Researcher: The target is a bacterial NIPSNAP domain-containing protein, possibly just one domain of it.

Target sequence: MAKEYQLRMYDVAEGKMDDFLAIFPAVVEARRSVGFDVVGVWTIPEENKFVWIVSTEAPGGIDALADAYHASPLRAAIHPEPASFLDKIETVSMQAVAF

Starting nanobody, numbered sequentially along the chain: QVQLVESGGGLVQPGGSLRLSCVASGFTVSSYDMNWFRQAPGKEREFVAGVESDAGYTYYADSVKGRFTVSRDDAKNTVYLQMNSLKPEDTGVYYCKRLGTGSGPALWGQGTQVTVSS

Predicted structure:
Amino acid sequence: MAKEYQLRMYDVAEGKMDDFLAIFPAVVEARRSVGFDVVGVWTIPEENKFVWIVSTEAPGGIDALADAYHASPLRAAIHPEPASFLDKIETVSMQAVAF
Amino acid sequence: QVQLVESGGGLVQPGGSLRLSCVASGFTVSSYDMNWFRQAPGKEREFVAGVESDAGYTYYADSVKGRFTVSRDDAKNTVYLQMNSLKPEDTGVYYCKRLGTGSGPALWGQGTQVTVSS
Repeated sequence: MAKEYQLRMYDVAEGKMDDFLAIFPAVVEARRSVGFDVVGVWTIPEENKFVWIVSTEAPGGIDALADAYHASPLRAAIHPEPASFLDKIETVSMQAVAF
Repeated sequence: QVQLVESGGGLVQPGGSLRLSCVASGFTVSSYDMNWFRQAPGKEREFVAGVESDAGYTYYADSVKGRFTVSRDDAKNTVYLQMNSLKPEDTGVYYCKRLGTGSGPALWGQGTQVTVSS
């Protein structure tokens, strides 16, 4: 199975970055619990943006693990809701480049 | 021209029900994460409920779980908030929000007043 990668890019609502960063470790725990790898996590402070990359080799790929994440008890326990701190969500599938 | 228009607010007694509608025009509602927020006088807007783009997974604030249901009708390009077992604490202006994606920015409706009072 080829490894699938997904870039996740968020615009964080004005004044909400600290709140978002405070709940983000719980998001990572929930993602990992269903089989996601978290490749890296970054902020772009000058633009109030949050960027991270996930990957998996699991059967069914990113989509199957997203369904499992959505249904997981760890995701259900996250409060406040992470999306409540965001103004924009964009996700993009990526292919690794060998070199 | 993109728009969100909320309706269905009103005055209701505690224990009552209301259904709010958020009609979208100028874009396809299922392509965006859609949220409901509310704001009581003198307070910040607070998240109430949301529905994800495409797959339509729903999520709720703890204060409304089991009482409110968010749903999306793609044929009518509309998001609903069914509010049951209403409490005075649910009083406020309810806003529909589209999260941005791609070149599409975040968008707020003008709000609809919900008042729960005996």

Modeller: All structures and outcomes here come from prediction rather than measurement, and real binding may differ.

Researcher: What does G100H, in the binder's CDR3, do in the first round?

Modeller: It scores far below the starting design. Gly100 makes backbone-to-backbone hydrogen bonds with Asp87 and Ile89 on a target strand, while with histidine the complex cannot be placed reliably. Such close pairing may leave no room for a ring.

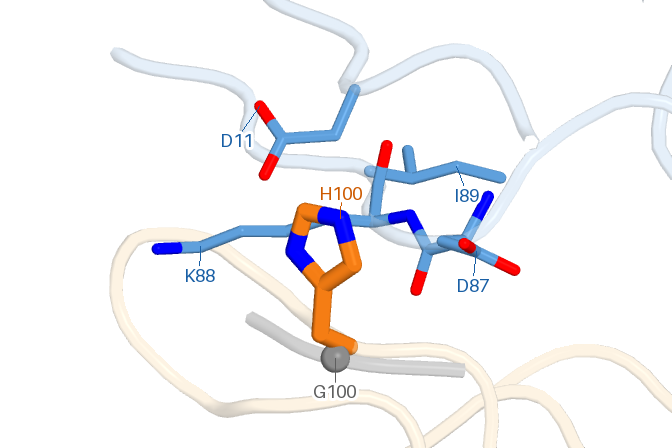
G100H laid onto the earlier design's pose near target Asp11, Asp87, Lys88 and Ile89, with the old residue gray, the new one orange and the target's residues blue. Only one of the repeated predictions is pictured each time, with dashes for its possible hydrogen bonds; the text goes by what most predictions agree on, which may be fewer bonds.

Researcher: And Y57N + T101F, in CDR2 and CDR3?

Modeller: Predicted affinity is much lower than at the start. Tyr57 rests against the target's His70, which the smaller asparagine hardly reaches. Phe101 lies against the target's Glu90 but gives up Thr101's hydrogen bond to the Ile89 backbone. Either loss could be responsible.

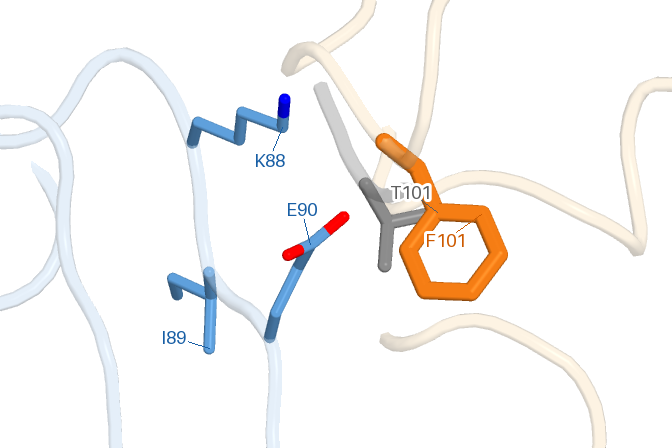
T101F beside target Lys88, Ile89 and Glu90.

Researcher: How does G100P fare?

Modeller: It underperforms the starting design badly in silico, with no dependable binding arrangement. Proline lacks an amide hydrogen and restricts the backbone, both probably unsuited to pairing with the target's Asp87 and Ile89.

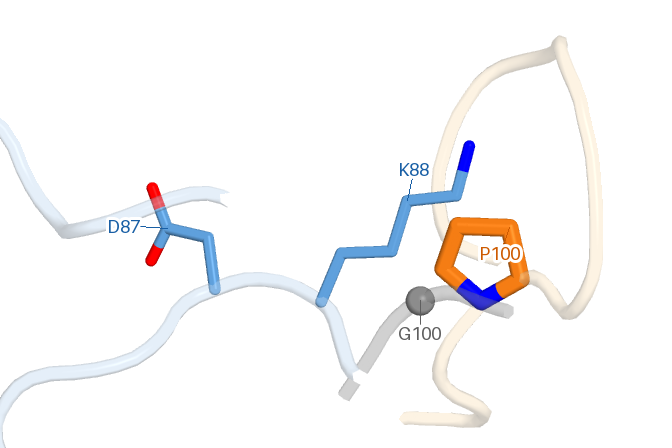
G100P near target Asp87 and Lys88.

Researcher: What about G100L + A106Y, both in CDR3?

Modeller: The pair is predicted to impair binding severely. Ala106 normally sits against the target's Asp87, but this variant yields no trustworthy pose to inspect. The earlier rounds make losing Gly100 the likelier cause, so we keep the starting design.

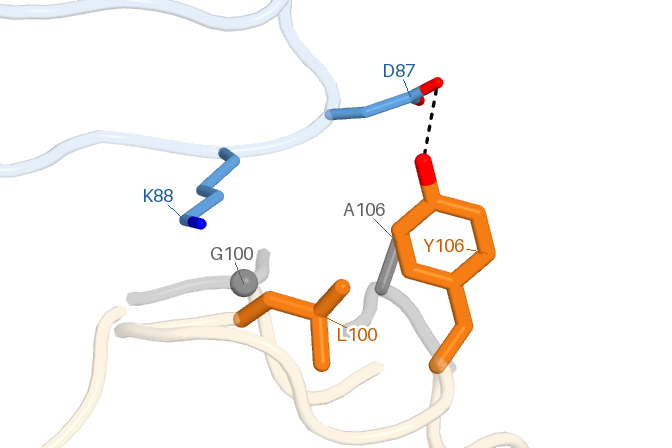
G100L + A106Y near target Asp87 and Lys88.

Researcher: What happens with A55K in CDR2?

Modeller: It scores above the starting design. Ala55 has no consistent contact, whereas lysine forms salt bridges with the target's helical Asp63 and Asp67. Its length and positive charge seem well matched to that acidic patch. This becomes the best design so far.

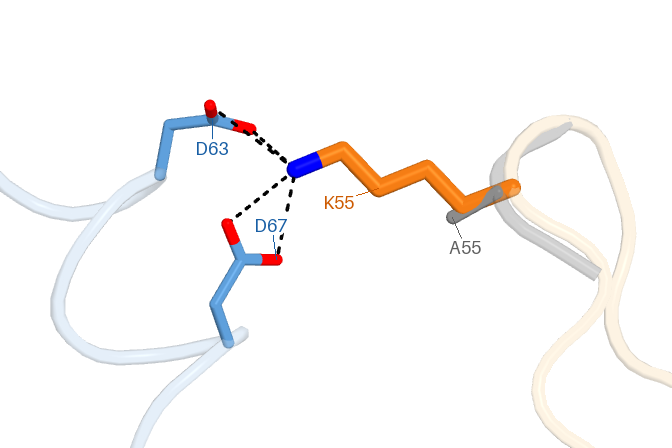
A55K with target Asp63 and Asp67.

Researcher: On that design, what does L99I + T101S do in CDR3?

Modeller: Predicted affinity is essentially unchanged. Leu99 lies against the target's Asp87 and Ile89, and isoleucine shifts to Lys88 and Ile89. Ser101 only grazes the strand and loses the hydrogen bond to Ile89, while the binder's Gly102 gains a backbone hydrogen bond to target Glu90, perhaps compensating. Neither change is kept.

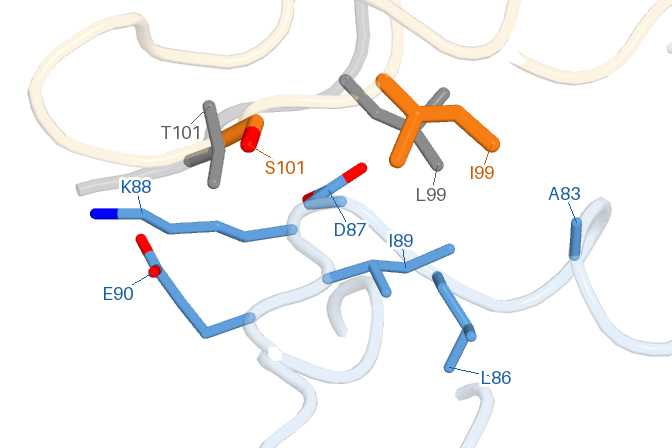
L99I + T101S with target Ala83 and Leu86 through Glu90.

Researcher: And K55V + G100L?

Modeller: That falls far below the best design so far in score, and the pose is too uncertain to read. Valine cannot form Lys55's salt bridges, and leucine may disrupt Gly100's backbone pairing, but their effects cannot be separated.

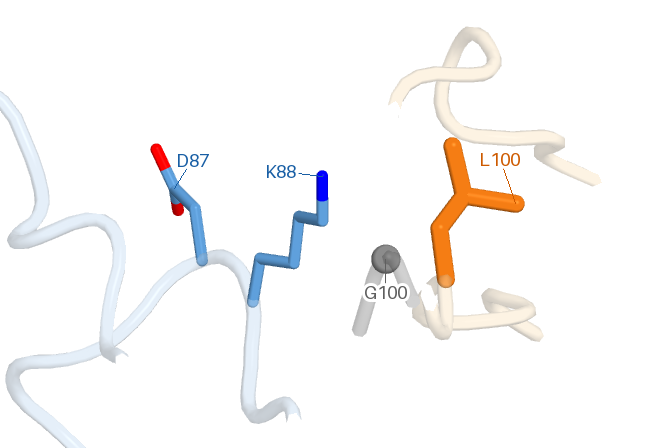
G100L near target Asp87 and Lys88.

Researcher: What does L99I do alone?

Modeller: It scores about level with the best design so far. Isoleucine again trades the target's Asp87 for Lys88 while retaining Ile89, and Gly102 again bonds to Glu90. Either aliphatic shape seems acceptable, and Leu99 stays.

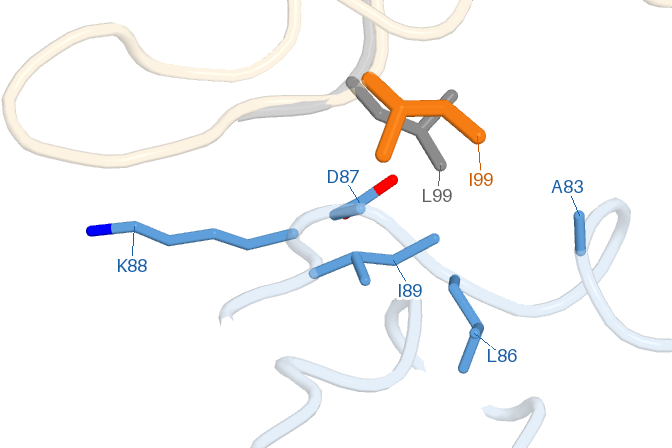
L99I with target Ala83 and Leu86 through Ile89.

Researcher: How about D33Y + G104A, in CDR1 and CDR3?

Modeller: Together they are predicted to improve binding. Asp33 hardly reaches the target's Ile89, while tyrosine settles against both Ala83 and Ile89, a nonpolar surface that plausibly suits a ring better than a charge. Ala104 merely brushes the target's Lys88. Elsewhere, the binder's Glu52 gains packing with His70, and its Lys65 and Gly102 gain hydrogen bonds to His79 and Glu90, respectively. Neither change is isolated, and both join Lys55 in the best design so far.

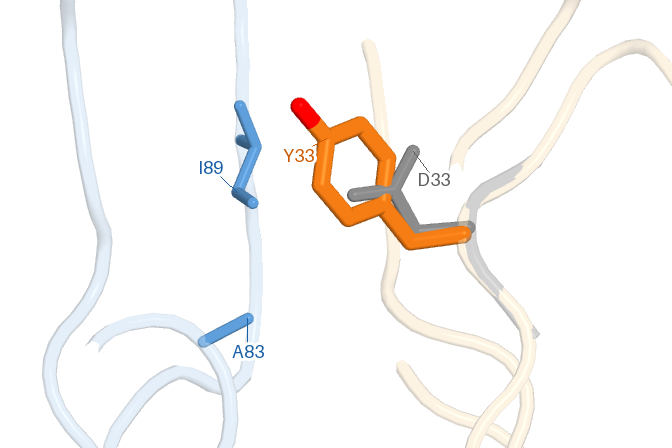
D33Y with target Ala83 and Ile89.

Researcher: What comes of E52A + G102P, in CDR2 and CDR3?

Modeller: Predicted affinity is far lower. Alanine gives up Glu52's hydrogen bond and packing with the target's His70. Pro102 touches Glu90 but lacks glycine's backbone hydrogen bonds to the target's Lys88 and Glu90. The binder's Phe37, Thr101 and Ala106 lose contacts too, suggesting a wider disturbance.

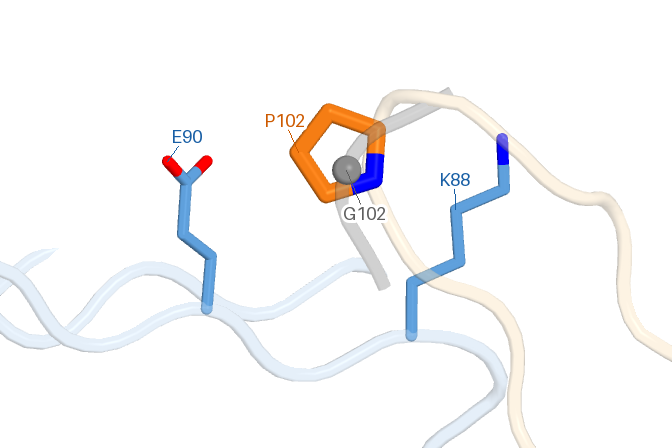
G102P with target Lys88 and Glu90.

Researcher: And G100A?

Modeller: It scores far below the best design so far. Alanine keeps the backbone bond to the target's Asp87 and touches Lys88, but loses the bond to Ile89. The binder's Phe37, Glu52 and Lys65 also shed contacts. Even a methyl group appears to upset the pairing, through crowding or reduced backbone freedom.

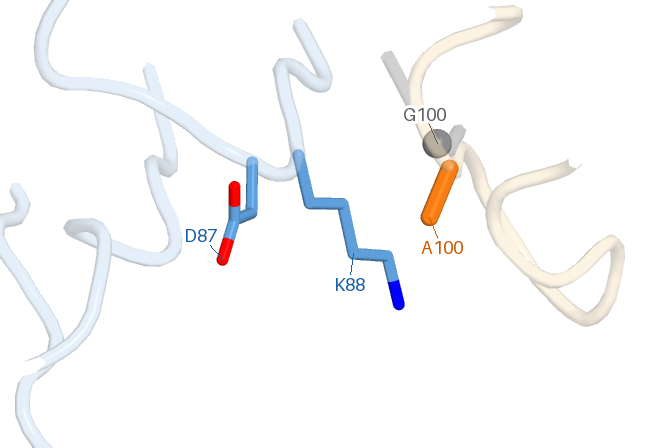
G100A with target Asp87 and Lys88.

Researcher: What about Y33V + K55Y?

Modeller: This underperforms the best design so far in silico. Valine only skims the target's Ala83 and Ile89, and Tyr55 leans on Asp67 without lysine's salt bridges. The binder's Tyr57 and Tyr59 gain hydrogen bonds while Glu52 loses one. The rearrangement apparently fails to make up for the lost packing and charge pairing.

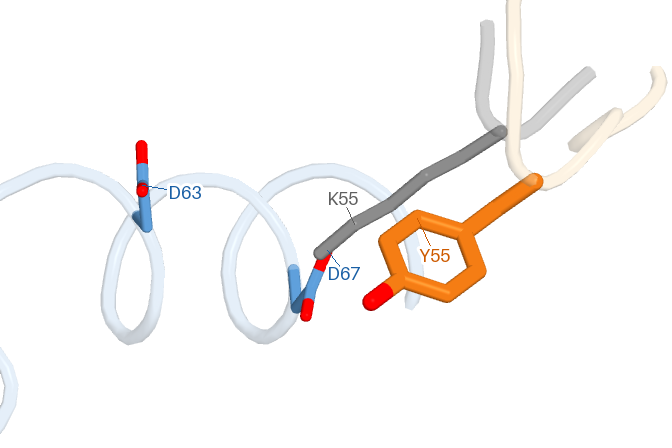
K55Y with target Asp63 and Asp67.

Researcher: How does G100E do?

Modeller: It is predicted to impair binding sharply. Glutamate forms a salt bridge with the target's Lys88, but sits near the like-charged Asp11 and forfeits glycine's backbone bonds. The binder's Phe37 and Glu52 also lose their hold. The salt bridge seems a poor exchange for strand pairing.

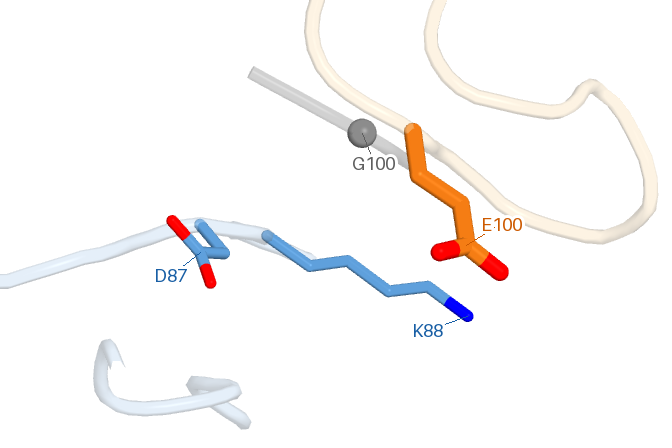
G100E with target Asp87 and Lys88.

Researcher: And Y33D + L99Y?

Modeller: The variant scores far below the best design so far. Asp33 loses the ring's packing with the target's Ala83 and Ile89. Tyr99 keeps leucine's contacts and adds a hydrogen bond to the Ala83 backbone, yet the binder's Glu52 and Tyr59 lose packing. Its bulk may shift the binder, though the loss of Tyr33 clouds that inference.

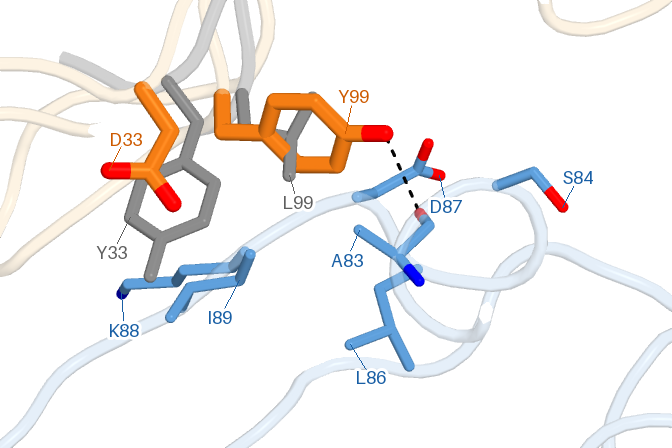
Y33D + L99Y with target Ala83, Ser84 and Leu86 through Ile89.

Researcher: What does K55L + Y57Q do?

Modeller: Predicted affinity ends up much lower. Leucine cannot make the salt bridges to the target's Asp63 and Asp67. Gln57 still touches His70 but loses the hydrogen bond that Tyr57 now makes to Asp67. The binder's Tyr33 and Tyr59 exchange some contacts for others. Weaker anchoring at Asp67, from either change, is a plausible cause.

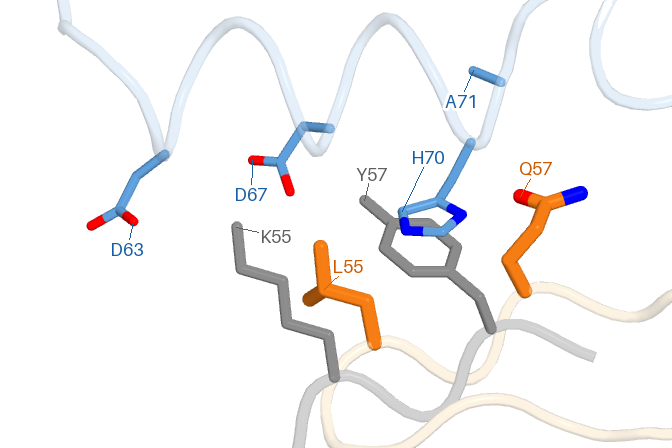
K55L + Y57Q with target Asp63, Asp67, His70 and Ala71.

Researcher: How about Y59W + G100Q, in CDR2 and CDR3?

Modeller: It underperforms heavily in silico, and no reliable pose emerges. Tyr59 normally lies against the target's Glu81 and Ala83. Since replacing Gly100 could account for the result, this says little about tryptophan there.

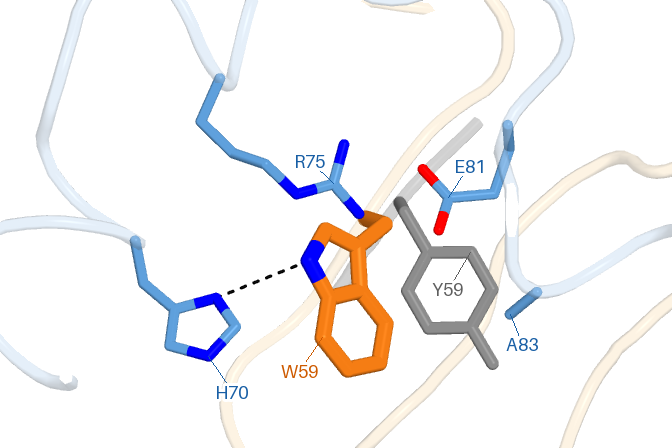
Y59W near target His70, Arg75, Glu81 and Ala83.

Researcher: And A106Y by itself?

Modeller: It scores about the same as the best design so far and is not kept. Tyrosine touches the target's Asp87 as alanine does, though the binder's Gly102 loses its bond to Glu90. This tolerance points toward G100L as the problem in their earlier combination.

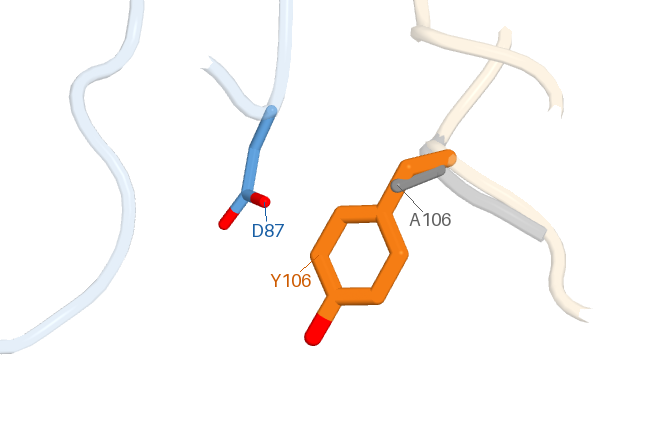
A106Y with target Asp87.

Researcher: What happens with K97G + L99V in CDR3?

Modeller: Predicted affinity is lower. Glycine removes Lys97's salt bridge to the target's Asp87 and its hydrogen bond to the Leu86 backbone. Val99 stays on the strand but exchanges Leu86 for Lys88, and the binder's Phe37, Lys65 and Ala106 lose contacts. The missing lysine is a reasonable suspect, although it is not tested alone.

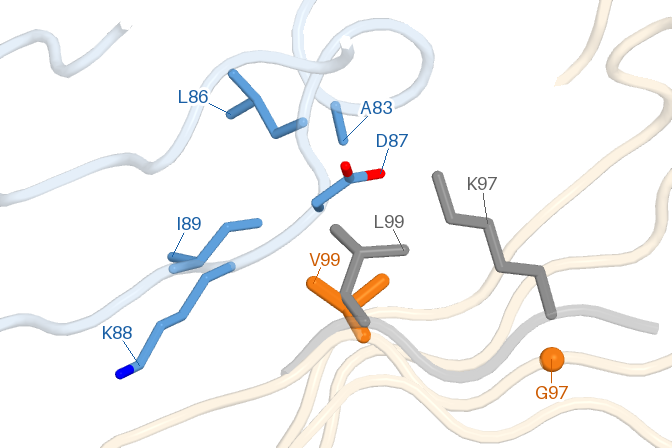
K97G + L99V with target Ala83 and Leu86 through Ile89.

Researcher: And A104K?

Modeller: No real change in binding is predicted. Like alanine, lysine only brushes the target's Lys88, and the binder's Phe37 loses contact with Ser84. Position 104 seems peripheral, so alanine stays.

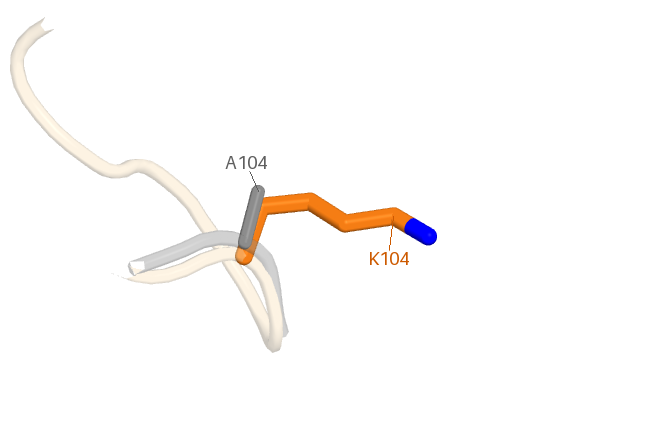
A104K, with no target residue close enough to be drawn.

Researcher: Which design is best overall?

Modeller: The one carrying D33Y + A55K + G104A, which scores far above the start and has a confidently predicted interface.

Final sequence: QVQLVESGGGLVQPGGSLRLSCVASGFTVSSYYMNWFRQAPGKEREFVAGVESDKGYTYYADSVKGRFTVSRDDAKNTVYLQMNSLKPEDTGVYYCKRLGTGSAPALWGQGTQVTVSS

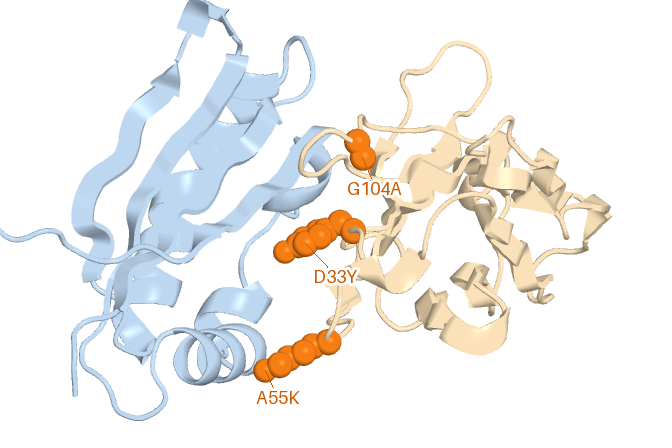
The final complex, with the target pale blue, the binder pale orange and the side chains that differ from the start as orange spheres.

Researcher: What does this target want from a binder?

Modeller: The predictions favor, above all, a CDR3 that pairs with the target's strand from Asp87 to Glu90. That means glycine at binder position 100, with Gly102 supplying further backbone bonds. Lys97 complements the target's Asp87, position 99 takes leucine or isoleucine, and 101 suits a small hydroxyl side chain.

On the target's helical patch, they favor Lys55 reaching Asp63 and Asp67, with Tyr57 and Glu52 engaging His70. The binder's Tyr33 covers the nonpolar Ala83 and Ile89, and Tyr59 lies against Glu81 and Ala83. Support for positions 33, 52, 57, 97, 101 and 102 comes only from combined changes. Framework Phe37, Phe47, Asp62 and Lys65 contact the target between His79 and Ser84 but are untested, while positions 104 and 106 appear tolerant.

The predictions argue against any replacement of Gly100 and, less firmly, against proline at 102, aromatic rings at 99 or 101, and giving up the charges at 55 and 97 or the tyrosines at 33 and 57.